Substitutions in a nanobody designed against HapK

The target was the REDY-like protein HapK from Atribacterota: MKQMQVIINLFNLKPGADAEEFKKWSKKVDQRTAPSQKGVYSLKVVELKKNDKGVNYQFAEIIKVLSNEAWEEALKTDEMIEVVKQWGKWGDSSSLVSWYGDLF

The starting nanobody, numbered sequentially rather than by an antibody scheme, was: QVQLQESGGGLVQAGGSLRLSCAVSGIDFGFAALYWYRQAPGKQRELVAIIWRKGDTDYADSAKGRFTISRDNTKNTVYLQMDNLKPEDTAVYYCNAHDYDDEYWGQGTQVTVSS

Every structure and binding outcome described here came from computational prediction, not from measurement.

Round 1. The binder substitutions D56->E in CDR2 and D101->E in CDR3 were computed to be about neutral. E56 lay against target K38 as the aspartate had, and E101 kept the backbone hydrogen bond to target K44, although binder K54 slipped off target S36. Both sites seemed to accept a longer acid without benefiting, and the starting design remained the current lead.

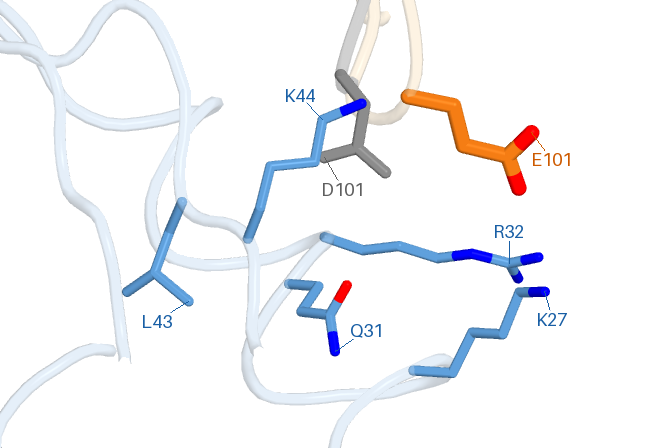
Binder D101->E is shown near target Q31, R32 and K44, with the old side chain gray, the new one orange and target residues blue. Here and below, any dashes link polar atoms that lie close in one sampled model; the text counts only contacts that most of the models share.

Round 2. Y35->W in CDR1, together with K54->Y in CDR2, was expected to reduce affinity. Y35 had rested on target Y41, while K54 had touched target S36 and formed a salt bridge with target E79. The variant could not be placed reliably and was dropped. Added bulk or the lost charge may have been responsible.

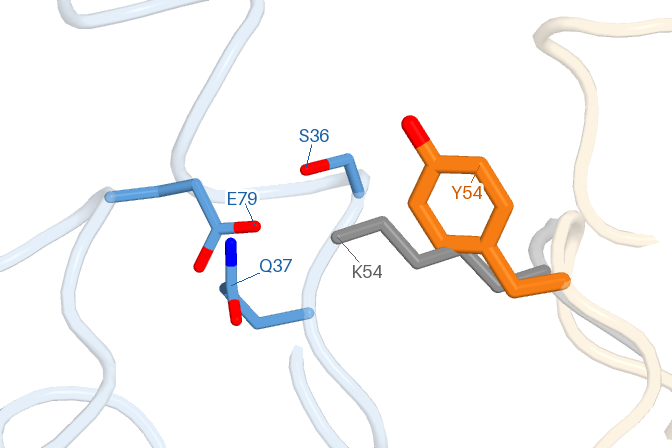
Binder K54->Y is shown with target S36, Q37 and E79.

Round 3. Pairing Y35->W with D101->N was computed to be unfavorable. No dependable binding mode emerged to replace the contacts of Y35 with target Y41 and D101 with target K44. The recurring tryptophan was a suspect, but removing an acid near a lysine could also have hurt. Neither substitution was kept.

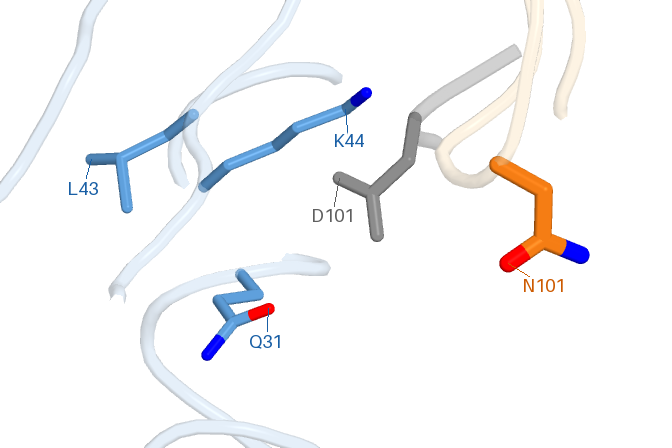
Binder D101->N, laid onto the earlier design's pose, appears beside target Q31, L43 and K44.

Round 4. R53->K and D56->E, both in CDR2, were expected to reduce affinity and were set aside. R53 had hydrogen-bonded to the backbone of target P35 and lain along P35 and S36, with D56 against target K38. The variant's position was uncertain. Since E56 had been tolerated in round 1, suspicion fell on lysine, which retains arginine's charge but lacks its broad, flat hydrogen-bonding group.

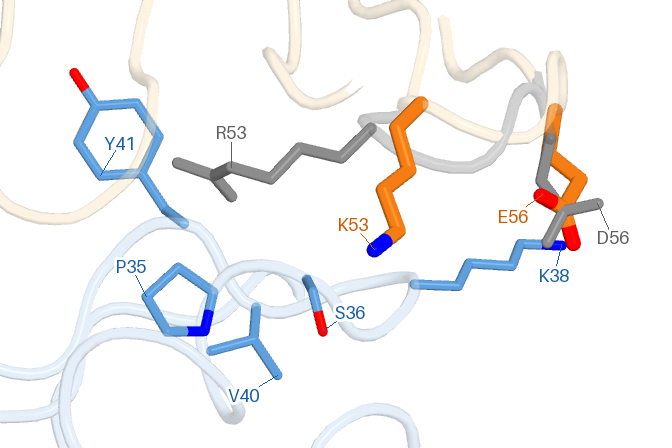
Binder R53->K and D56->E are shown with target P35, S36 and K38.

Round 5. H98->Y in CDR3 left predicted affinity essentially unchanged. Histidine had only grazed target Y41, whereas the larger ring packed against it, and binder F31 picked up target S36. The extra contact brought no clear advantage, so the current lead stayed the same.

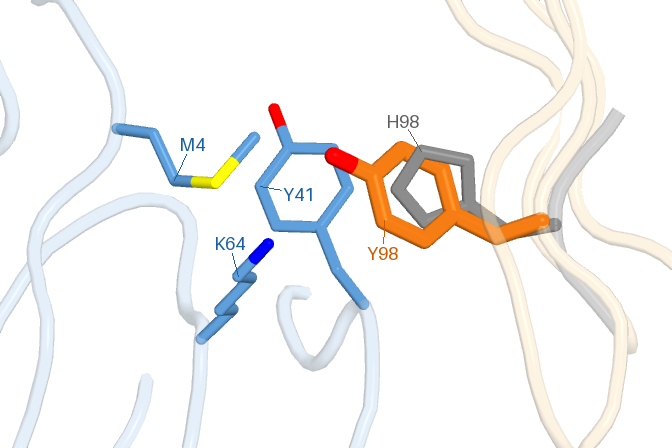
Binder H98->Y is shown among target M4, Y41 and K64.

Round 6. The CDR1 substitutions D28->E and A33->I were computed to be favorable. Neither original residue had made a lasting contact. Now E28 formed a salt bridge with target R32, and I33 packed against target Y41, plausibly because both reached farther.

The nanobody also shifted. Its F31 met target P35, its D58 paired with target K38, and its Y100 hydrogen-bonded to the backbone of target Q31. In exchange, Y35 left target Y41, Y100 stopped packing against target R32, and D101 lost its backbone bond to target K44. The gain could not be assigned to either substitution alone, and both entered the current lead.

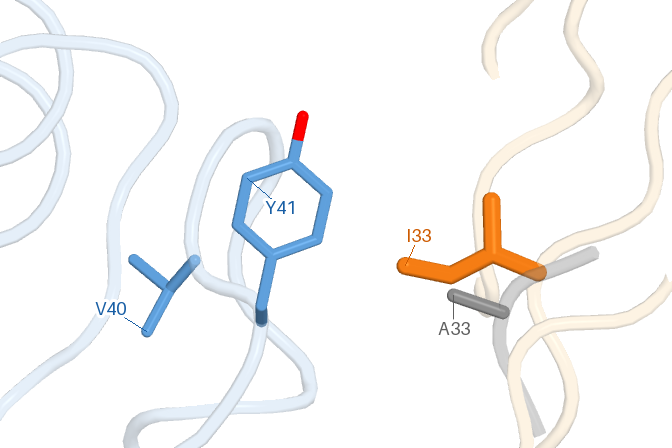
Binder A33->I is shown next to target V40 and Y41.

Round 7. W52->Q in CDR2 was expected to reduce affinity sharply and was discarded. The tryptophan had spread across target K38, G39 and Y41, and without it the prediction found no settled arrangement. Glycine leaves the backbone exposed for a flat ring to lie on, a role that a slim, polar glutamine probably could not fill.

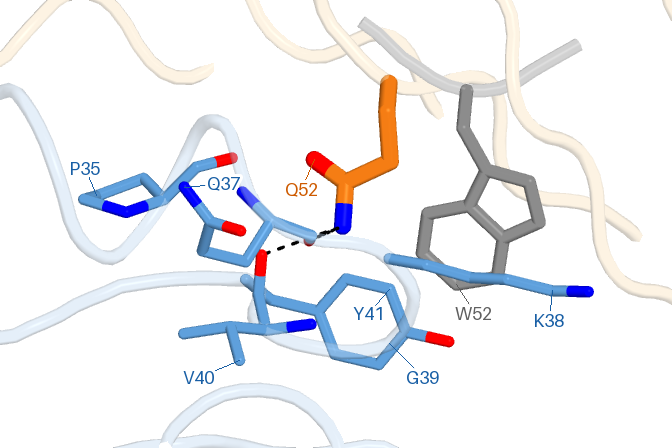
Binder W52->Q is shown against the target stretch that includes K38, G39 and Y41.

Round 8. E28->D with L34->F, both in CDR1, was computed to make little difference. D28 still formed the salt bridge with target R32, and neither leucine nor phenylalanine at 34 engaged the target steadily. In this arrangement, charge at 28 seemed to matter more than length. The current lead retained E28 and L34.

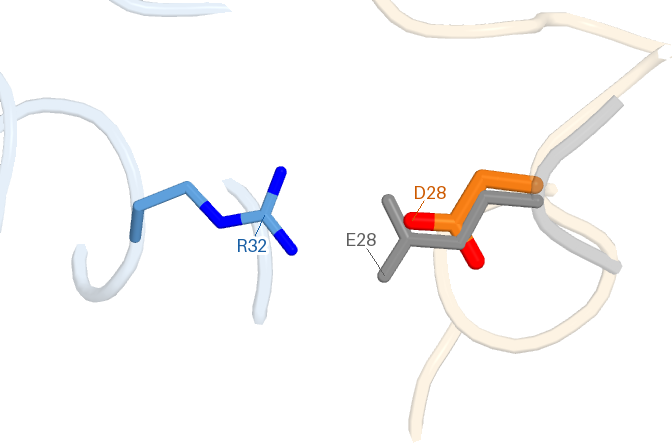
Binder E28->D is shown with target R32.

Round 9. Combining W52->Y and D58->Q in CDR2 was computed to be strongly unfavorable. The smaller ring replaced the tryptophan covering target K38, G39 and Y41, while the neutral amide removed the salt bridge to K38. Either could explain why the complex became ill-defined, and neither was carried forward.

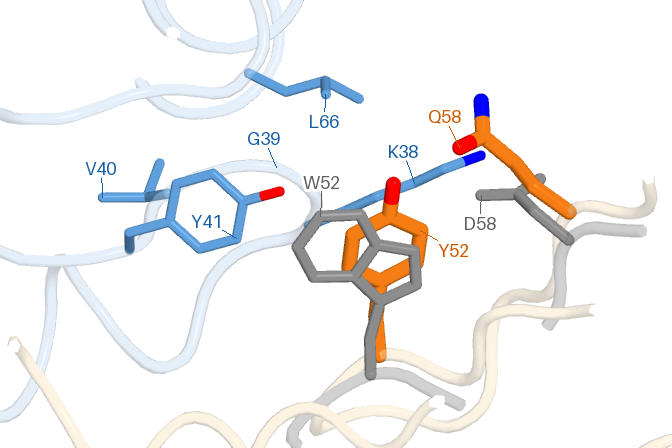
Binder W52->Y and D58->Q are shown near target K38, G39 and Y41.

Round 10. A large reduction in affinity was expected from D58->R with Y100->H. In the current lead, D58 paired with target K38, and Y100 hydrogen-bonded to the backbone of target Q31 and L43 while touching P35, S42 and K44. The variant had no reliable placement and was dropped. Arginine may have repelled K38, though the histidine's share was unknown.

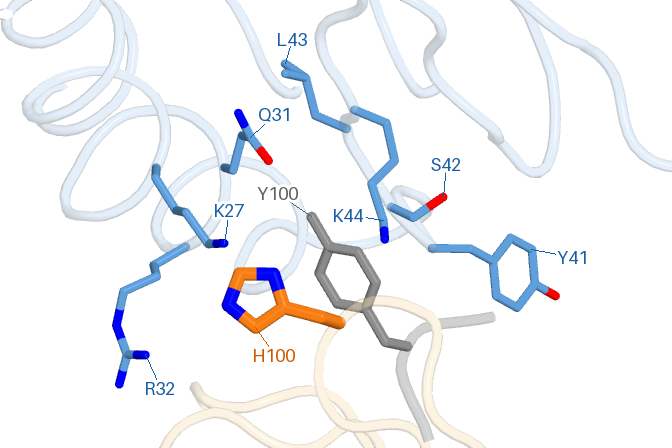
Binder Y100->H is shown with target Q31, S42, L43 and K44.

Round 11. H98->Y, now made on the design carrying E28 and I33, was expected to enhance affinity. Histidine already packed against target Y41 here, and tyrosine kept that contact while extending to target K2. The same substitution had been neutral in round 5, so the intervening shift may have brought K2 within reach. Y98 joined the current lead.

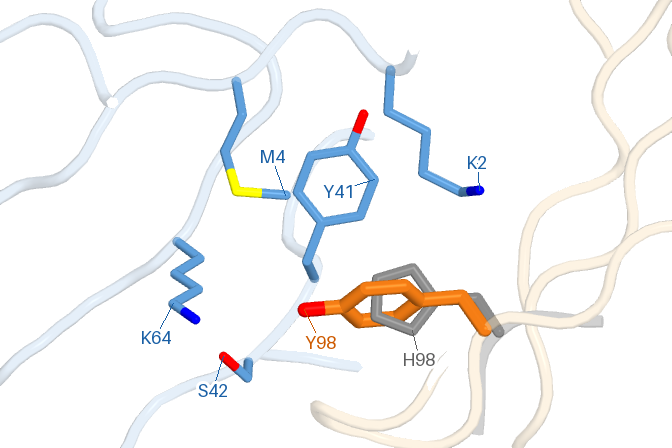
Binder H98->Y is shown with target K2, Y41 and K64.

Round 12. D58->Y plus D101->L was computed to be highly unfavorable. D58 had paired with target K38, while D101 had formed salt bridges with target K44 and K64 and a hydrogen bond with S42. Uncharged replacements could not supply those ionic partners, which probably explained why no convincing complex emerged. Both aspartates were retained.

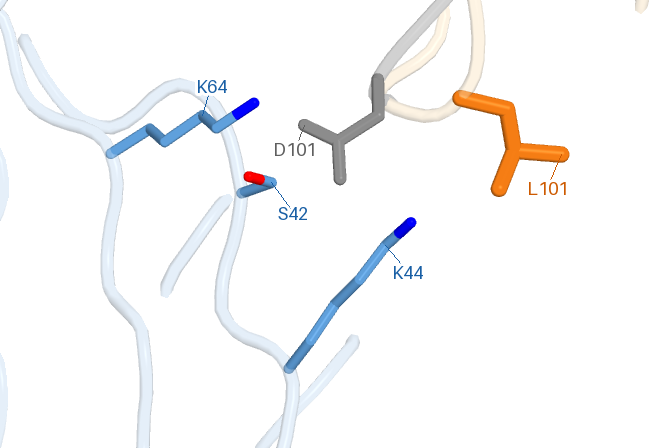
Binder D101->L, laid onto the earlier design's pose, appears with target S42, K44 and K64.

Round 13. On its own, E28->Y was expected to reduce affinity greatly. The salt bridge with target R32 gave way to a glancing touch. Tyrosine can stack against arginine, but it did not appear to do so here. Together with round 8, this pointed to a need for negative charge, and E28 stayed.

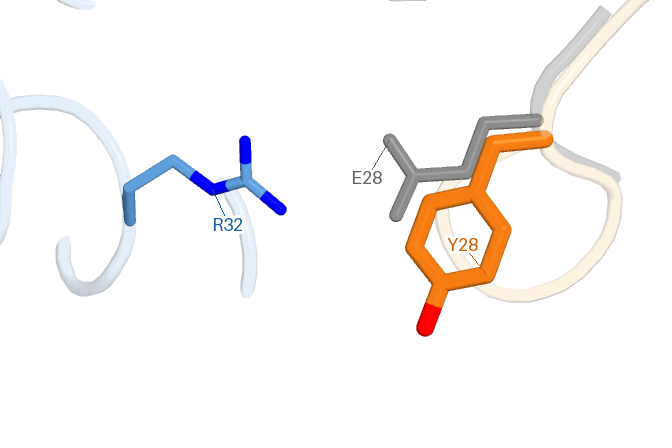
Binder E28->Y is shown beside target R32.

Round 14. F31->D in CDR1 and R53->L in CDR2 were computed to be very unfavorable. F31 had packed against target R32 and P35, and R53 had hydrogen-bonded to the backbone of target P35, V40 and Y41. Aspartate offers little nonpolar surface and leucine's side chain donates no hydrogen bonds, so either might have left the nanobody without a defined position. The pair was dropped.

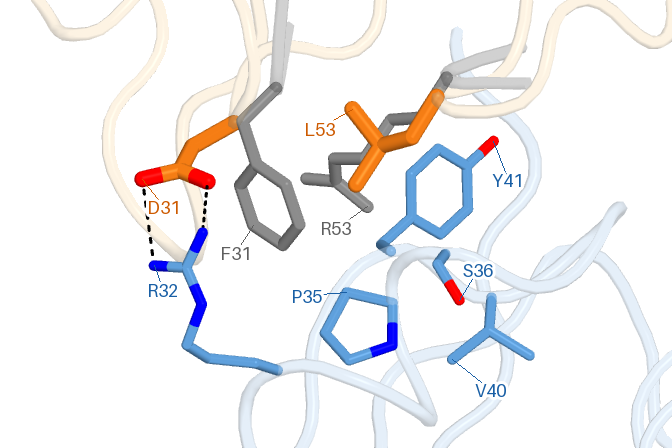
Binder R53->L and F31->D are shown with target R32, P35, V40 and Y41.

Round 15. D58->G with Y98->R was expected to reduce affinity substantially. Glycine removed the partner of target K38, and arginine put a positive charge where a ring had lain against target K2 and Y41. Both plausibly suited this lysine-rich surface poorly. The binding mode became uncertain, and the current lead stood.

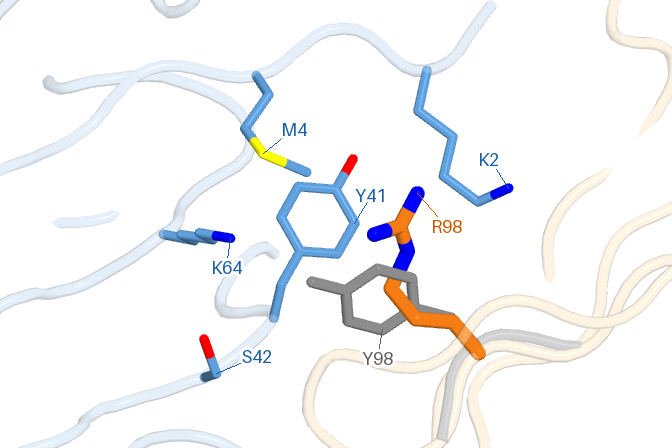
Binder Y98->R, laid onto the earlier design's pose, appears near target K2, Y41 and K64.

Round 16. The pair D56->N and Y100->W was computed to be markedly unfavorable. N56 no longer held contact with target K38. W100 packed against target R32, giving up the tyrosine's backbone bonds to target Q31 and L43 and its packing on P35, S42 and K44. The larger ring may have fitted poorly, but lost charge at 56 was also a possible cause. Neither was adopted.

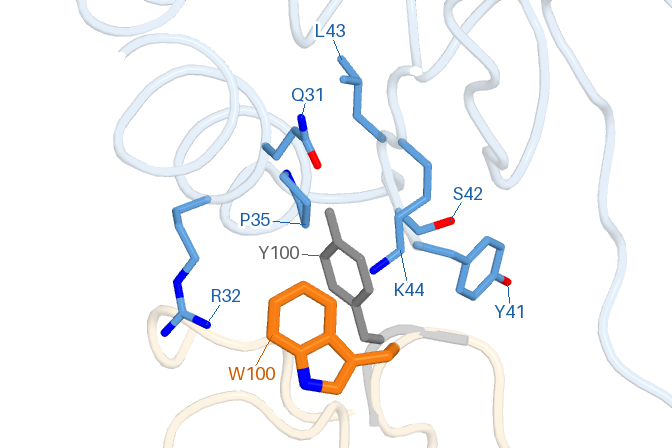
Binder Y100->W is shown among target Q31, R32, P35, L43 and K44.

Round 17. D56->E alone was computed to be roughly neutral. Glutamate lay against target K38 just as aspartate had, echoing round 1. Either acid appeared adequate, and the current lead kept D56.

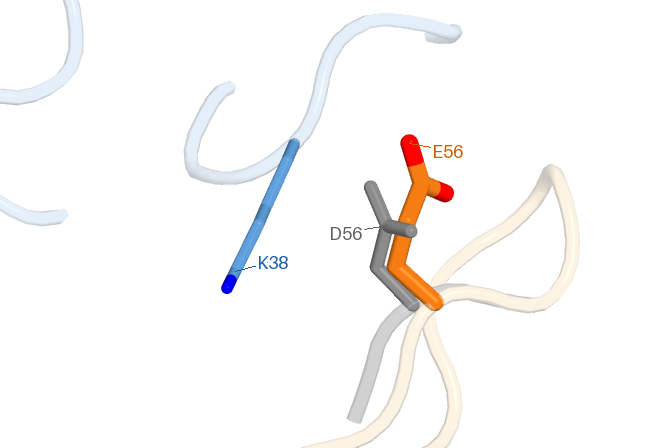
Binder D56->E is shown with target K38.

Round 18. W52->Y combined with K54->L was expected to reduce affinity steeply and was not kept. W52 had covered target K38, G39 and Y41, and K54 had contacted target S36 and E79. The variant could not be positioned with confidence. Every replacement of W52 had now fared badly, suggesting that tyrosine was too small, although it was never tested alone.

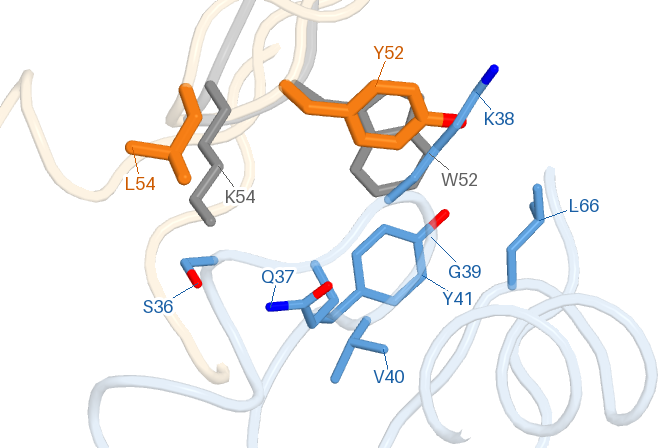
Binder W52->Y and K54->L are shown near target S36, K38, G39 and Y41.

Round 19. K54->S with Y100->G was computed to be favorable. S54 gave up the salt bridge with target E79 and only brushed target S36 and K38. G100 lost the tyrosine's hydrogen bonds and packing, making just faint contact with target Y41, S42 and K44. These losses did not explain the gain. Smaller residues may have eased crowding or let the loops settle, but their separate effects were unknown. Both entered the current lead.

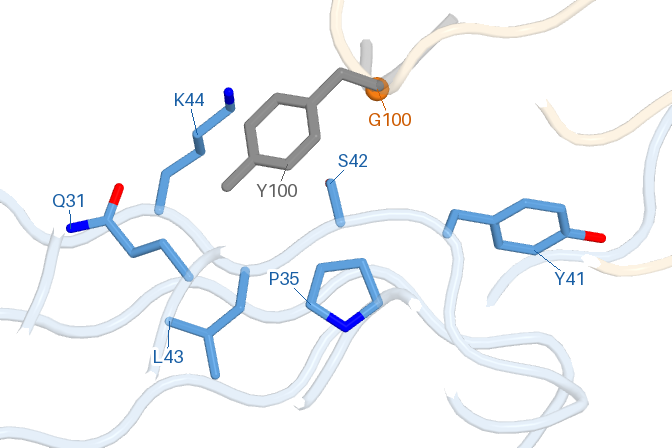
Binder Y100->G is shown with target Y41, S42 and K44.

The best design carried D28->E, A33->I, K54->S, H98->Y and Y100->G. It was computed to be far more favorable than the start, with a confidently predicted interface, and its sequence was: QVQLQESGGGLVQAGGSLRLSCAVSGIEFGFAILYWYRQAPGKQRELVAIIWRSGDTDYADSAKGRFTISRDNTKNTVYLQMDNLKPEDTAVYYCNAYDGDDEYWGQGTQVTVSS

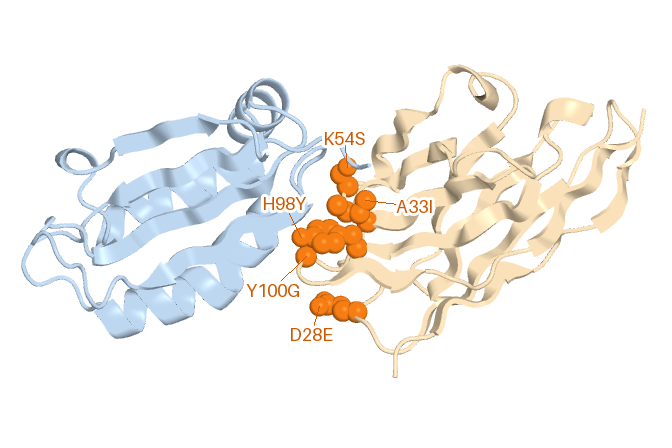
The final complex is shown with the target pale blue, the binder pale orange and the side chains that differ from the start as orange spheres.

Taken together, the predictions favored a binder that covered the target's surface from P35 to Y41 and met the surrounding positive charges with acids. At the center, binder W52 lay across target K38, G39, Y41 and L66, while binder R53 hydrogen-bonded to the backbone of target P35, V40 and Y41. Nonpolar I33 and aromatic Y98 packed against target Y41, and aromatic F31 against target R32 and P35. Around them, binder E28 paired with target R32, D58 with target K38, D101 with target K44 and E103 with target K2, which binder Y35 and N96 also contacted. Either acid served at binder positions 28 and 56.

The predictions favored small residues at binder positions 54 and 100, at least in combination, despite the contacts given up. They argued most directly against replacing W52 with a slim polar residue or the acid at 28 with an aromatic one. From paired substitutions only, they also discouraged replacing R53, enlarging Y35, removing the acids at 56, 58 and 101, and setting arginines opposite the target's lysines.